# Antibody swaps against nucleoid-associated protein CFK52_01580

The target is nucleoid-associated protein CFK52_01580 from Chloracidobacterium.

Target sequence: MKLPGLDRLPGFERAMEQMQQKQEEMKRALESARCEGASGGGMVRVTVNGLKQVISVKLDPEALSDKEMLEALIVAAVNEAGRRADEATQQQMQQQMSGLLGNLKIPGMS

Starting antibody Fv, numbered sequentially along each chain: VH: QVQLVQSGAEVKKPGASVKVSCKGSGYTFTDSYIHWVRQAPGQRLEWIGEIYPKSGDTYYNQKFKGRVTLTVDISASTAYMELSSLRSEDTAVYYCARLLKLKKFGRTLGVWGQGTLVTVSS VL: DVVMTQSPLSLPVTPGEPASISCRSSQSLDVPNKKFGLNWYLQKPGQSPQLLIYGASNRASGVPDRFSGSGSGTDFTLKISRVEAEDVGVYYCMQNFSLPVTFGQGTKVEIK

All structures and binding effects here are computed, not measured.

## Heavy-chain K101N + light-chain F97N

What does asparagine do in CDR-H3 and CDR-L3?

Prediction: The candidate scores below the starting design. Originally, heavy-chain K101 forms a salt bridge with target E62, while light-chain F97 rests against target A76. Asparagine lacks both charge and ring, a plausible cost, but the new complex cannot be modelled reliably.

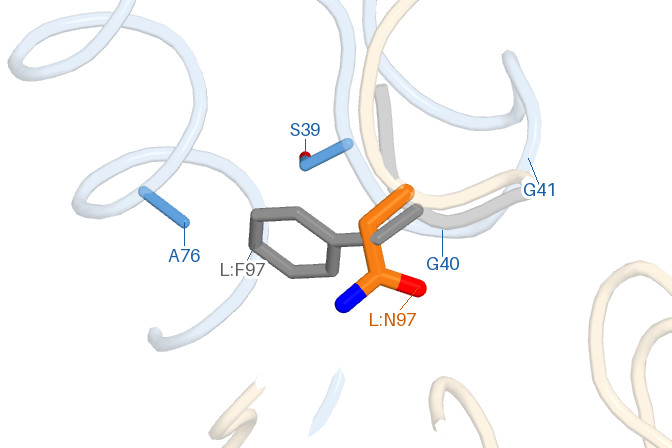
Light-chain F97N overlaid on the earlier pose, old side chain gray, new orange, and target S39, G40, G41 and A76 blue. These views use one predicted model apiece and draw its polar contacts as dashes; a bond that most other predictions lack is treated as absent in the text.

## Light-chain V31Q + F36R

How does a more polar CDR-L1 fare?

Prediction: The pair is computed to be unfavorable. Light-chain V31 normally touches target A72, and light-chain F36 covers target G40, M69 and L73. Polar replacements probably suit this greasy patch poorly, though their placement is uncertain.

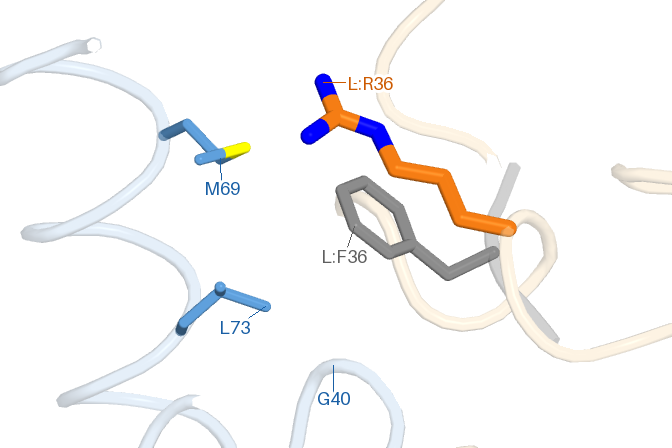
Light-chain F36R on the earlier pose, beside target G40, M69 and L73.

## Heavy-chain D57T + G106N

What about neutral polar residues in CDR-H2 and CDR-H3?

Prediction: They score level with the working design. Heavy-chain positions 57 and 101 lose their salt bridges to target K58 and E62. Heavy-chain N106 only grazes the target, but neighboring F105 settles against target M43 and E62, perhaps compensating.

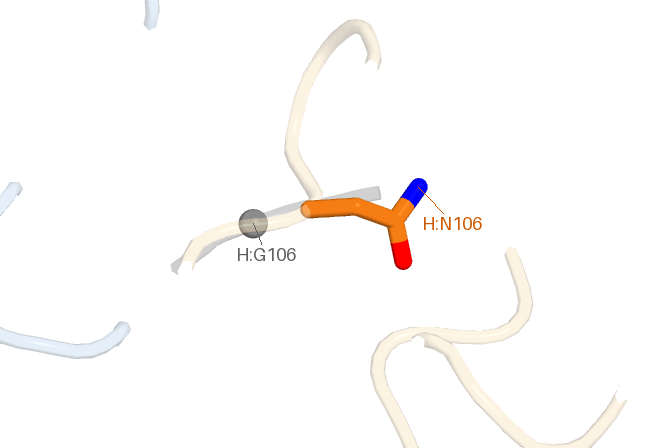
Heavy-chain G106N, with the old binder overlaid on the new pose.

## Light-chain K34L + P100E

What if CDR-L1 loses a positive charge and CDR-L3 gains a negative one?

Prediction: The effect is roughly neutral. Light-chain position 34 trades a salt bridge with target D66 for hydrophobic contact with M69, possibly an even exchange. Light-chain position 100 merely brushes target R84 either way.

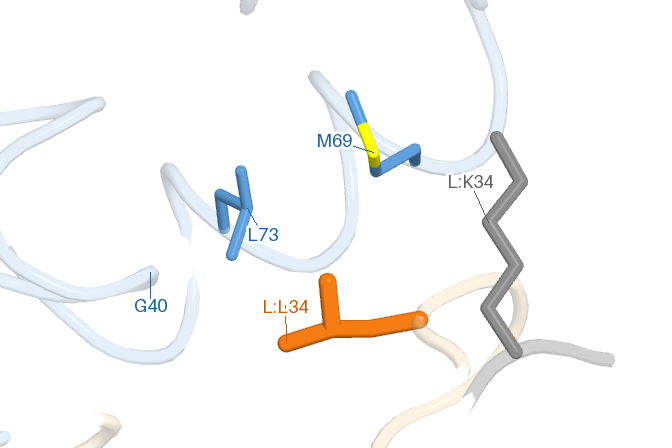
Light-chain K34L in the new pose, near target G40, M69 and L73.

## Heavy-chain K101R + light-chain F36P

How do arginine in CDR-H3 and proline in CDR-L1 compare?

Prediction: The candidate scores about the same. Arginine preserves the salt bridge to target E62. Proline gives up the ring's packing, but light-chain V31 shifts onto target M69, which may offset the loss.

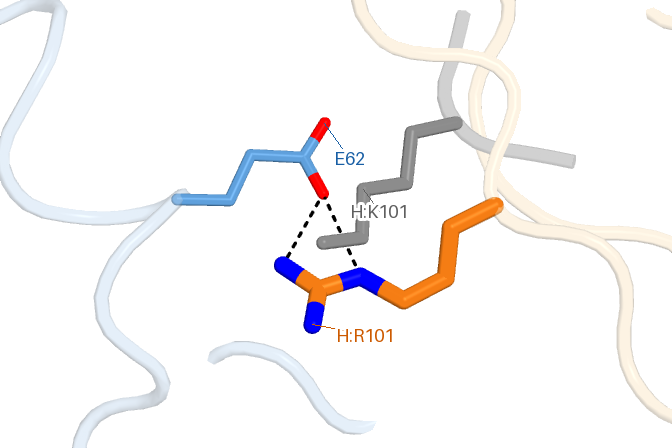
Heavy-chain K101R beside target E62.

## Light-chain V31L + N96T

What follows from modest swaps in CDR-L1 and CDR-L3?

Prediction: Together they score below the working design. There, light-chain V31 meets target A72, and light-chain N96 hydrogen-bonds to target G41, backbone to backbone. Extra bulk or branching might disturb this fit, but no dependable pose confirms that.

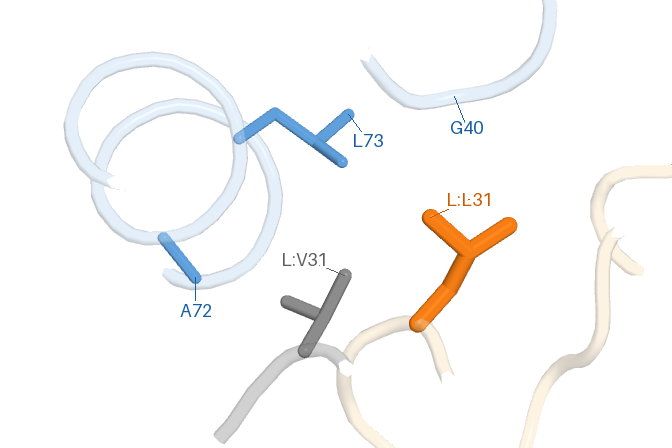
Light-chain V31L near target G40, A72 and L73.

## Heavy-chain Y59S + light-chain N96S

Does serine suit CDR-H2 and CDR-L3?

Prediction: These swaps are computed to be unfavorable, and the binding geometry is unresolved. Serine is probably too short to replace heavy-chain Y59 against target E36 and R45. The light-chain swap could also unsettle the backbone bond to target G41.

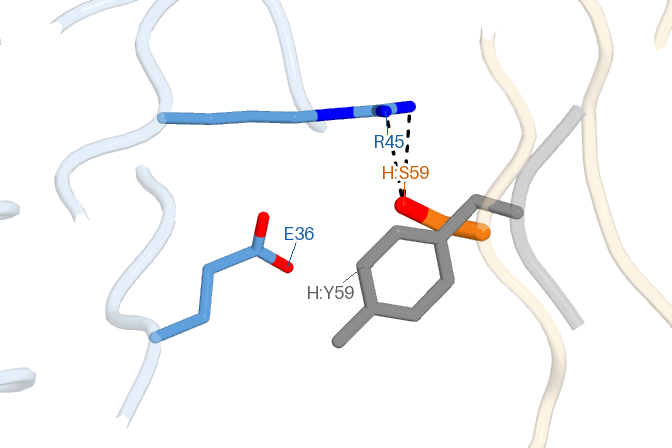
Heavy-chain Y59S beside target E36 and R45.

## Heavy-chain R107H + light-chain F36N

What happens with histidine in CDR-H3 and asparagine in CDR-L1?

Prediction: The result scores below the working design, without a trustworthy pose. Heavy-chain R107 normally forms salt bridges with target D60 and E62, which a shorter, mostly neutral histidine is unlikely to match. The light chain also loses its ring against target M69 and L73.

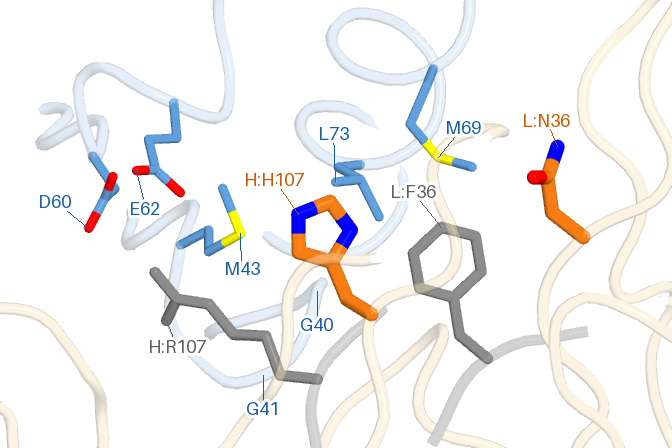
Heavy-chain R107H + light-chain F36N among target M43, D60, E62, M69 and L73.

## Heavy-chain R107D + light-chain P32L

How does a CDR-H3 charge reversal combine with leucine in CDR-L1?

Prediction: The combination is computed to be unfavorable. Aspartate would presumably repel target D60 and E62, while replacing proline might loosen the loop at target A72. The modelled arrangement is too uncertain to tell.

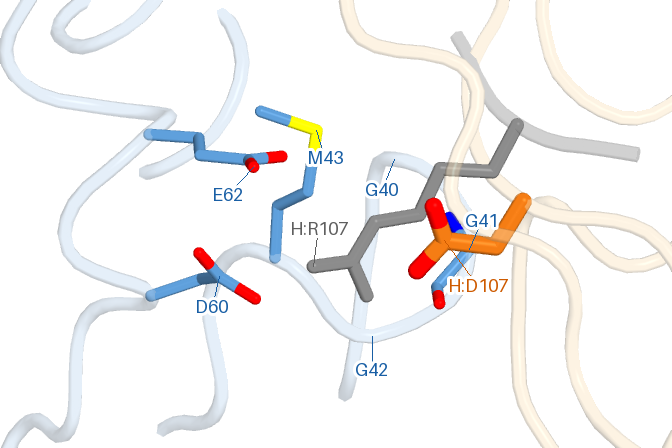
Heavy-chain R107D near target G41, M43, D60 and E62.

## Light-chain K34R + L99F

What do larger relatives do in CDR-L1 and CDR-L3?

Prediction: This candidate scores above the start and becomes the working design. Arginine keeps the salt bridge to target D66, adding a hydrogen bond to S65 and packing against D66 and M69. Phenylalanine extends leucine's contact with target A38 across G41 and G42, and its backbone now bonds to A38. Glycines leave backbone exposed, which probably suits a flat ring, although either swap could drive the gain.

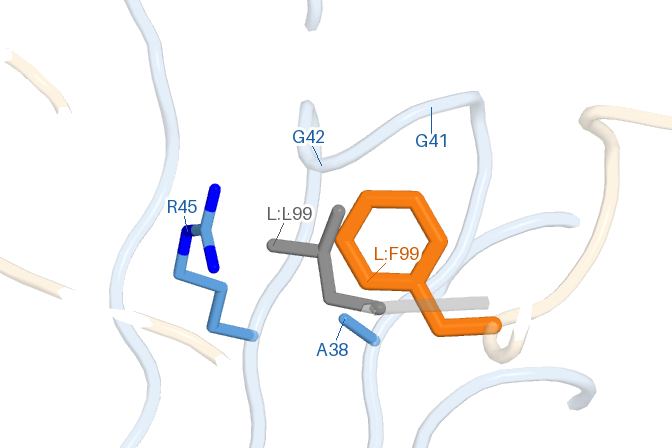
Light-chain L99F beside target A38, G41, G42 and R45.

## Light-chain V31L + G37A

What does a little more bulk do to CDR-L1?

Prediction: The candidate scores far below the working design and cannot be placed reliably. Beforehand, light-chain V31 touches target M69, while light-chain G37 makes no lasting contact. Crowding or loop strain is possible, but contacts alone do not explain the drop.

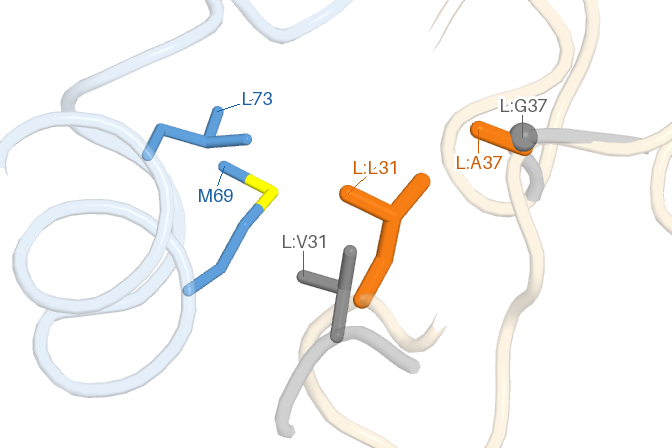
Light-chain V31L + G37A on the earlier pose, near target M69 and L73.

## Light-chain F97K + F99W

How do lysine and tryptophan fare in CDR-L3?

Prediction: They are computed to be unfavorable together. Lysine retains the backbone bond to target G40 but loses the hydrophobic contact with L73 and A76. Tryptophan still covers the target's glycines, yet its backbone bond to A38 disappears. Either loss could matter.

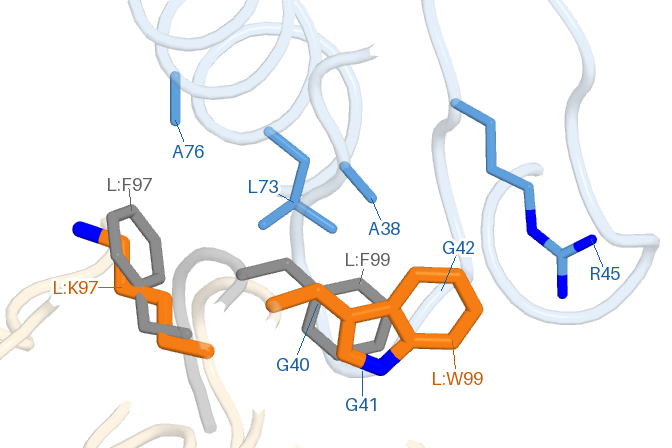
Light-chain F97K + F99W among target A38, G40, G41, G42, L73 and A76.

## Heavy-chain R107V + light-chain R34W

What if hydrophobic residues replace arginines in CDR-H3 and CDR-L1?

Prediction: This pair scores below the working design. Valine still touches target G41 and M43, and tryptophan touches D66 and M69, but the arginines' salt bridges are gone. Packing alone seems insufficient, even with new salt bridges elsewhere.

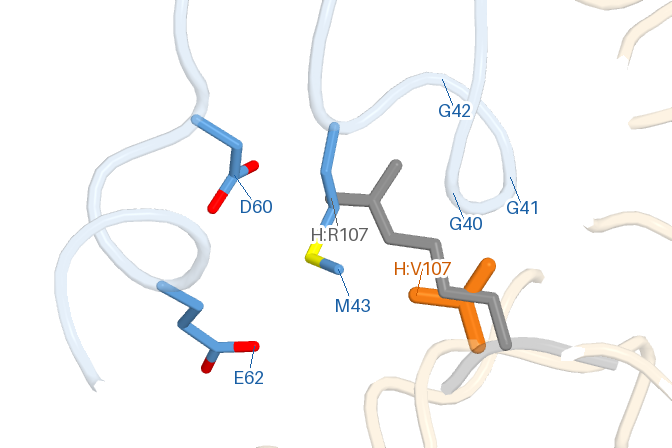
Heavy-chain R107V beside target G41, M43, D60 and E62.

## Heavy-chain Y59R + R107G

What if CDR-H2 gains an arginine and CDR-H3 gives one up?

Prediction: The exchange is computed to be strongly unfavorable, and no reliable pose emerges. It removes the tyrosine lying against target E36, A38 and R84, along with the charge paired with target D60 and E62. Disturbing both patches probably compounds the cost.

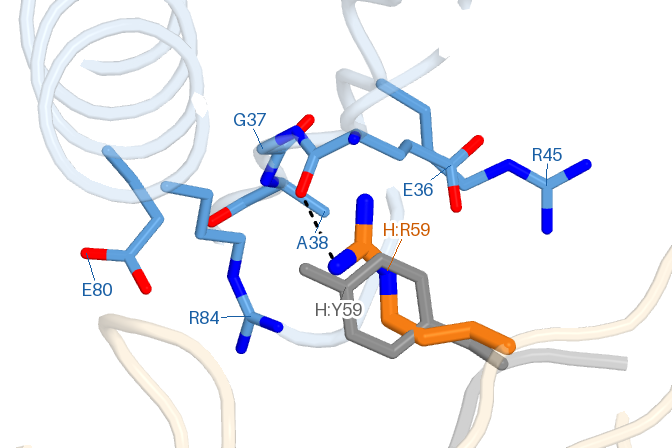
Heavy-chain Y59R near target E36, A38, R45 and R84.

## Light-chain S98L + F99Y

How do adjacent leucine and tyrosine affect CDR-L3?

Prediction: The candidate scores far above the working design and replaces it. Where serine only skims the surface, leucine nestles against target S39, A76 and E80. Tyrosine preserves phenylalanine's contacts and adds a hydrogen bond to the backbone of target G41. Filling space and adding a polar anchor may both contribute.

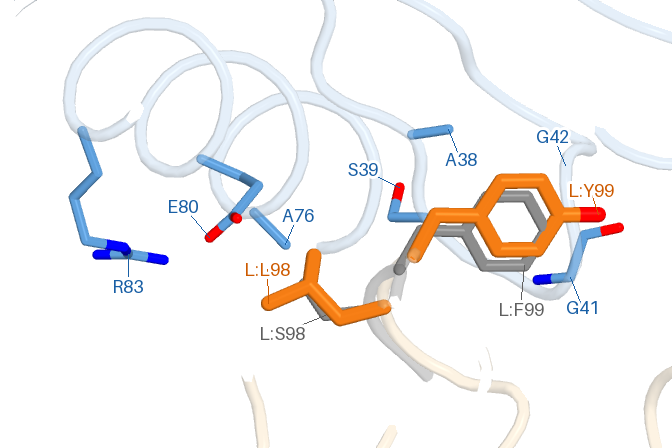
Light-chain S98L + F99Y among target A38, S39, G41, A76 and E80.

## Heavy-chain Y59H + light-chain R34K

What about histidine in CDR-H2 with lysine restored in CDR-L1?

Prediction: The swaps score below the working design and are not kept. Histidine engages target R45 in place of tyrosine's contacts along E36, G37 and A38. Lysine holds the salt bridge to target D66 but lets go of S65 and M69, suggesting arginine offers more than charge.

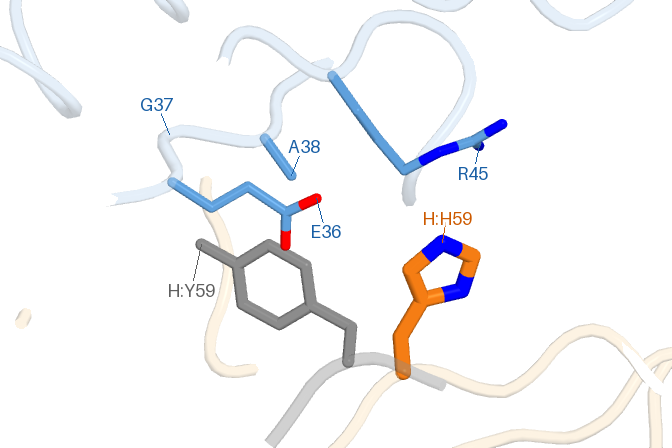
Heavy-chain Y59H beside target E36, G37, A38 and R45.

## Light-chain K34R + S98L + L99Y

The best design carries these swaps, leaves the heavy chain unchanged and scores far above the start, with a confidently predicted interface.

Final sequence: VH: QVQLVQSGAEVKKPGASVKVSCKGSGYTFTDSYIHWVRQAPGQRLEWIGEIYPKSGDTYYNQKFKGRVTLTVDISASTAYMELSSLRSEDTAVYYCARLLKLKKFGRTLGVWGQGTLVTVSS VL: DVVMTQSPLSLPVTPGEPASISCRSSQSLDVPNRKFGLNWYLQKPGQSPQLLIYGASNRASGVPDRFSGSGSGTDFTLKISRVEAEDVGVYYCMQNFLYPVTFGQGTKVEIK

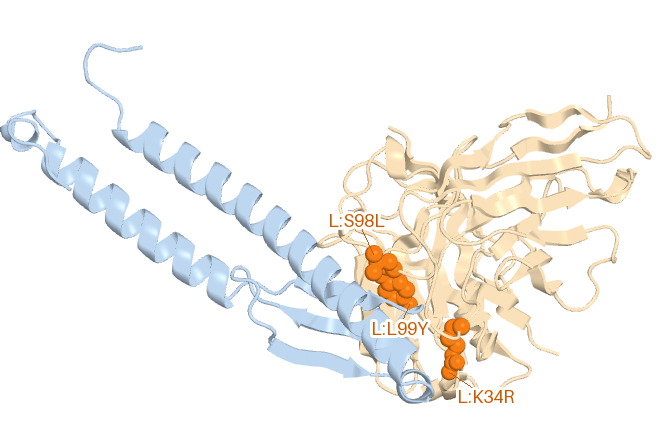
The final complex, target pale blue and binder pale orange, with light-chain K34R + S98L + L99Y as orange spheres.

## What this target wants

The predictions favor a CDR-L3 that hugs the target's glycine loop, G40 to G42. Light-chain N96 and F97 supply backbone hydrogen bonds, and Y99 adds a ring with a hydroxyl. Hydrophobic light-chain F97 and L98 reach the target helix around A76, while light-chain V31 and F36 cover target M69 and L73.

They also favor arginine at heavy-chain 107, facing target D60 and E62, and at light-chain 34, facing target D66, plus tyrosine at heavy-chain 59 along the target's E36 to A38 strand.

Every candidate replacing heavy-chain Y59 or R107, or light-chain V31, N96 or F97, scores below its working design, so those swaps look best avoided. Heavy-chain D57 and G106 seem more tolerant, and light-chain F36 can give way to proline in one pairing. Because all swaps come in pairs, each single-position preference remains an inference.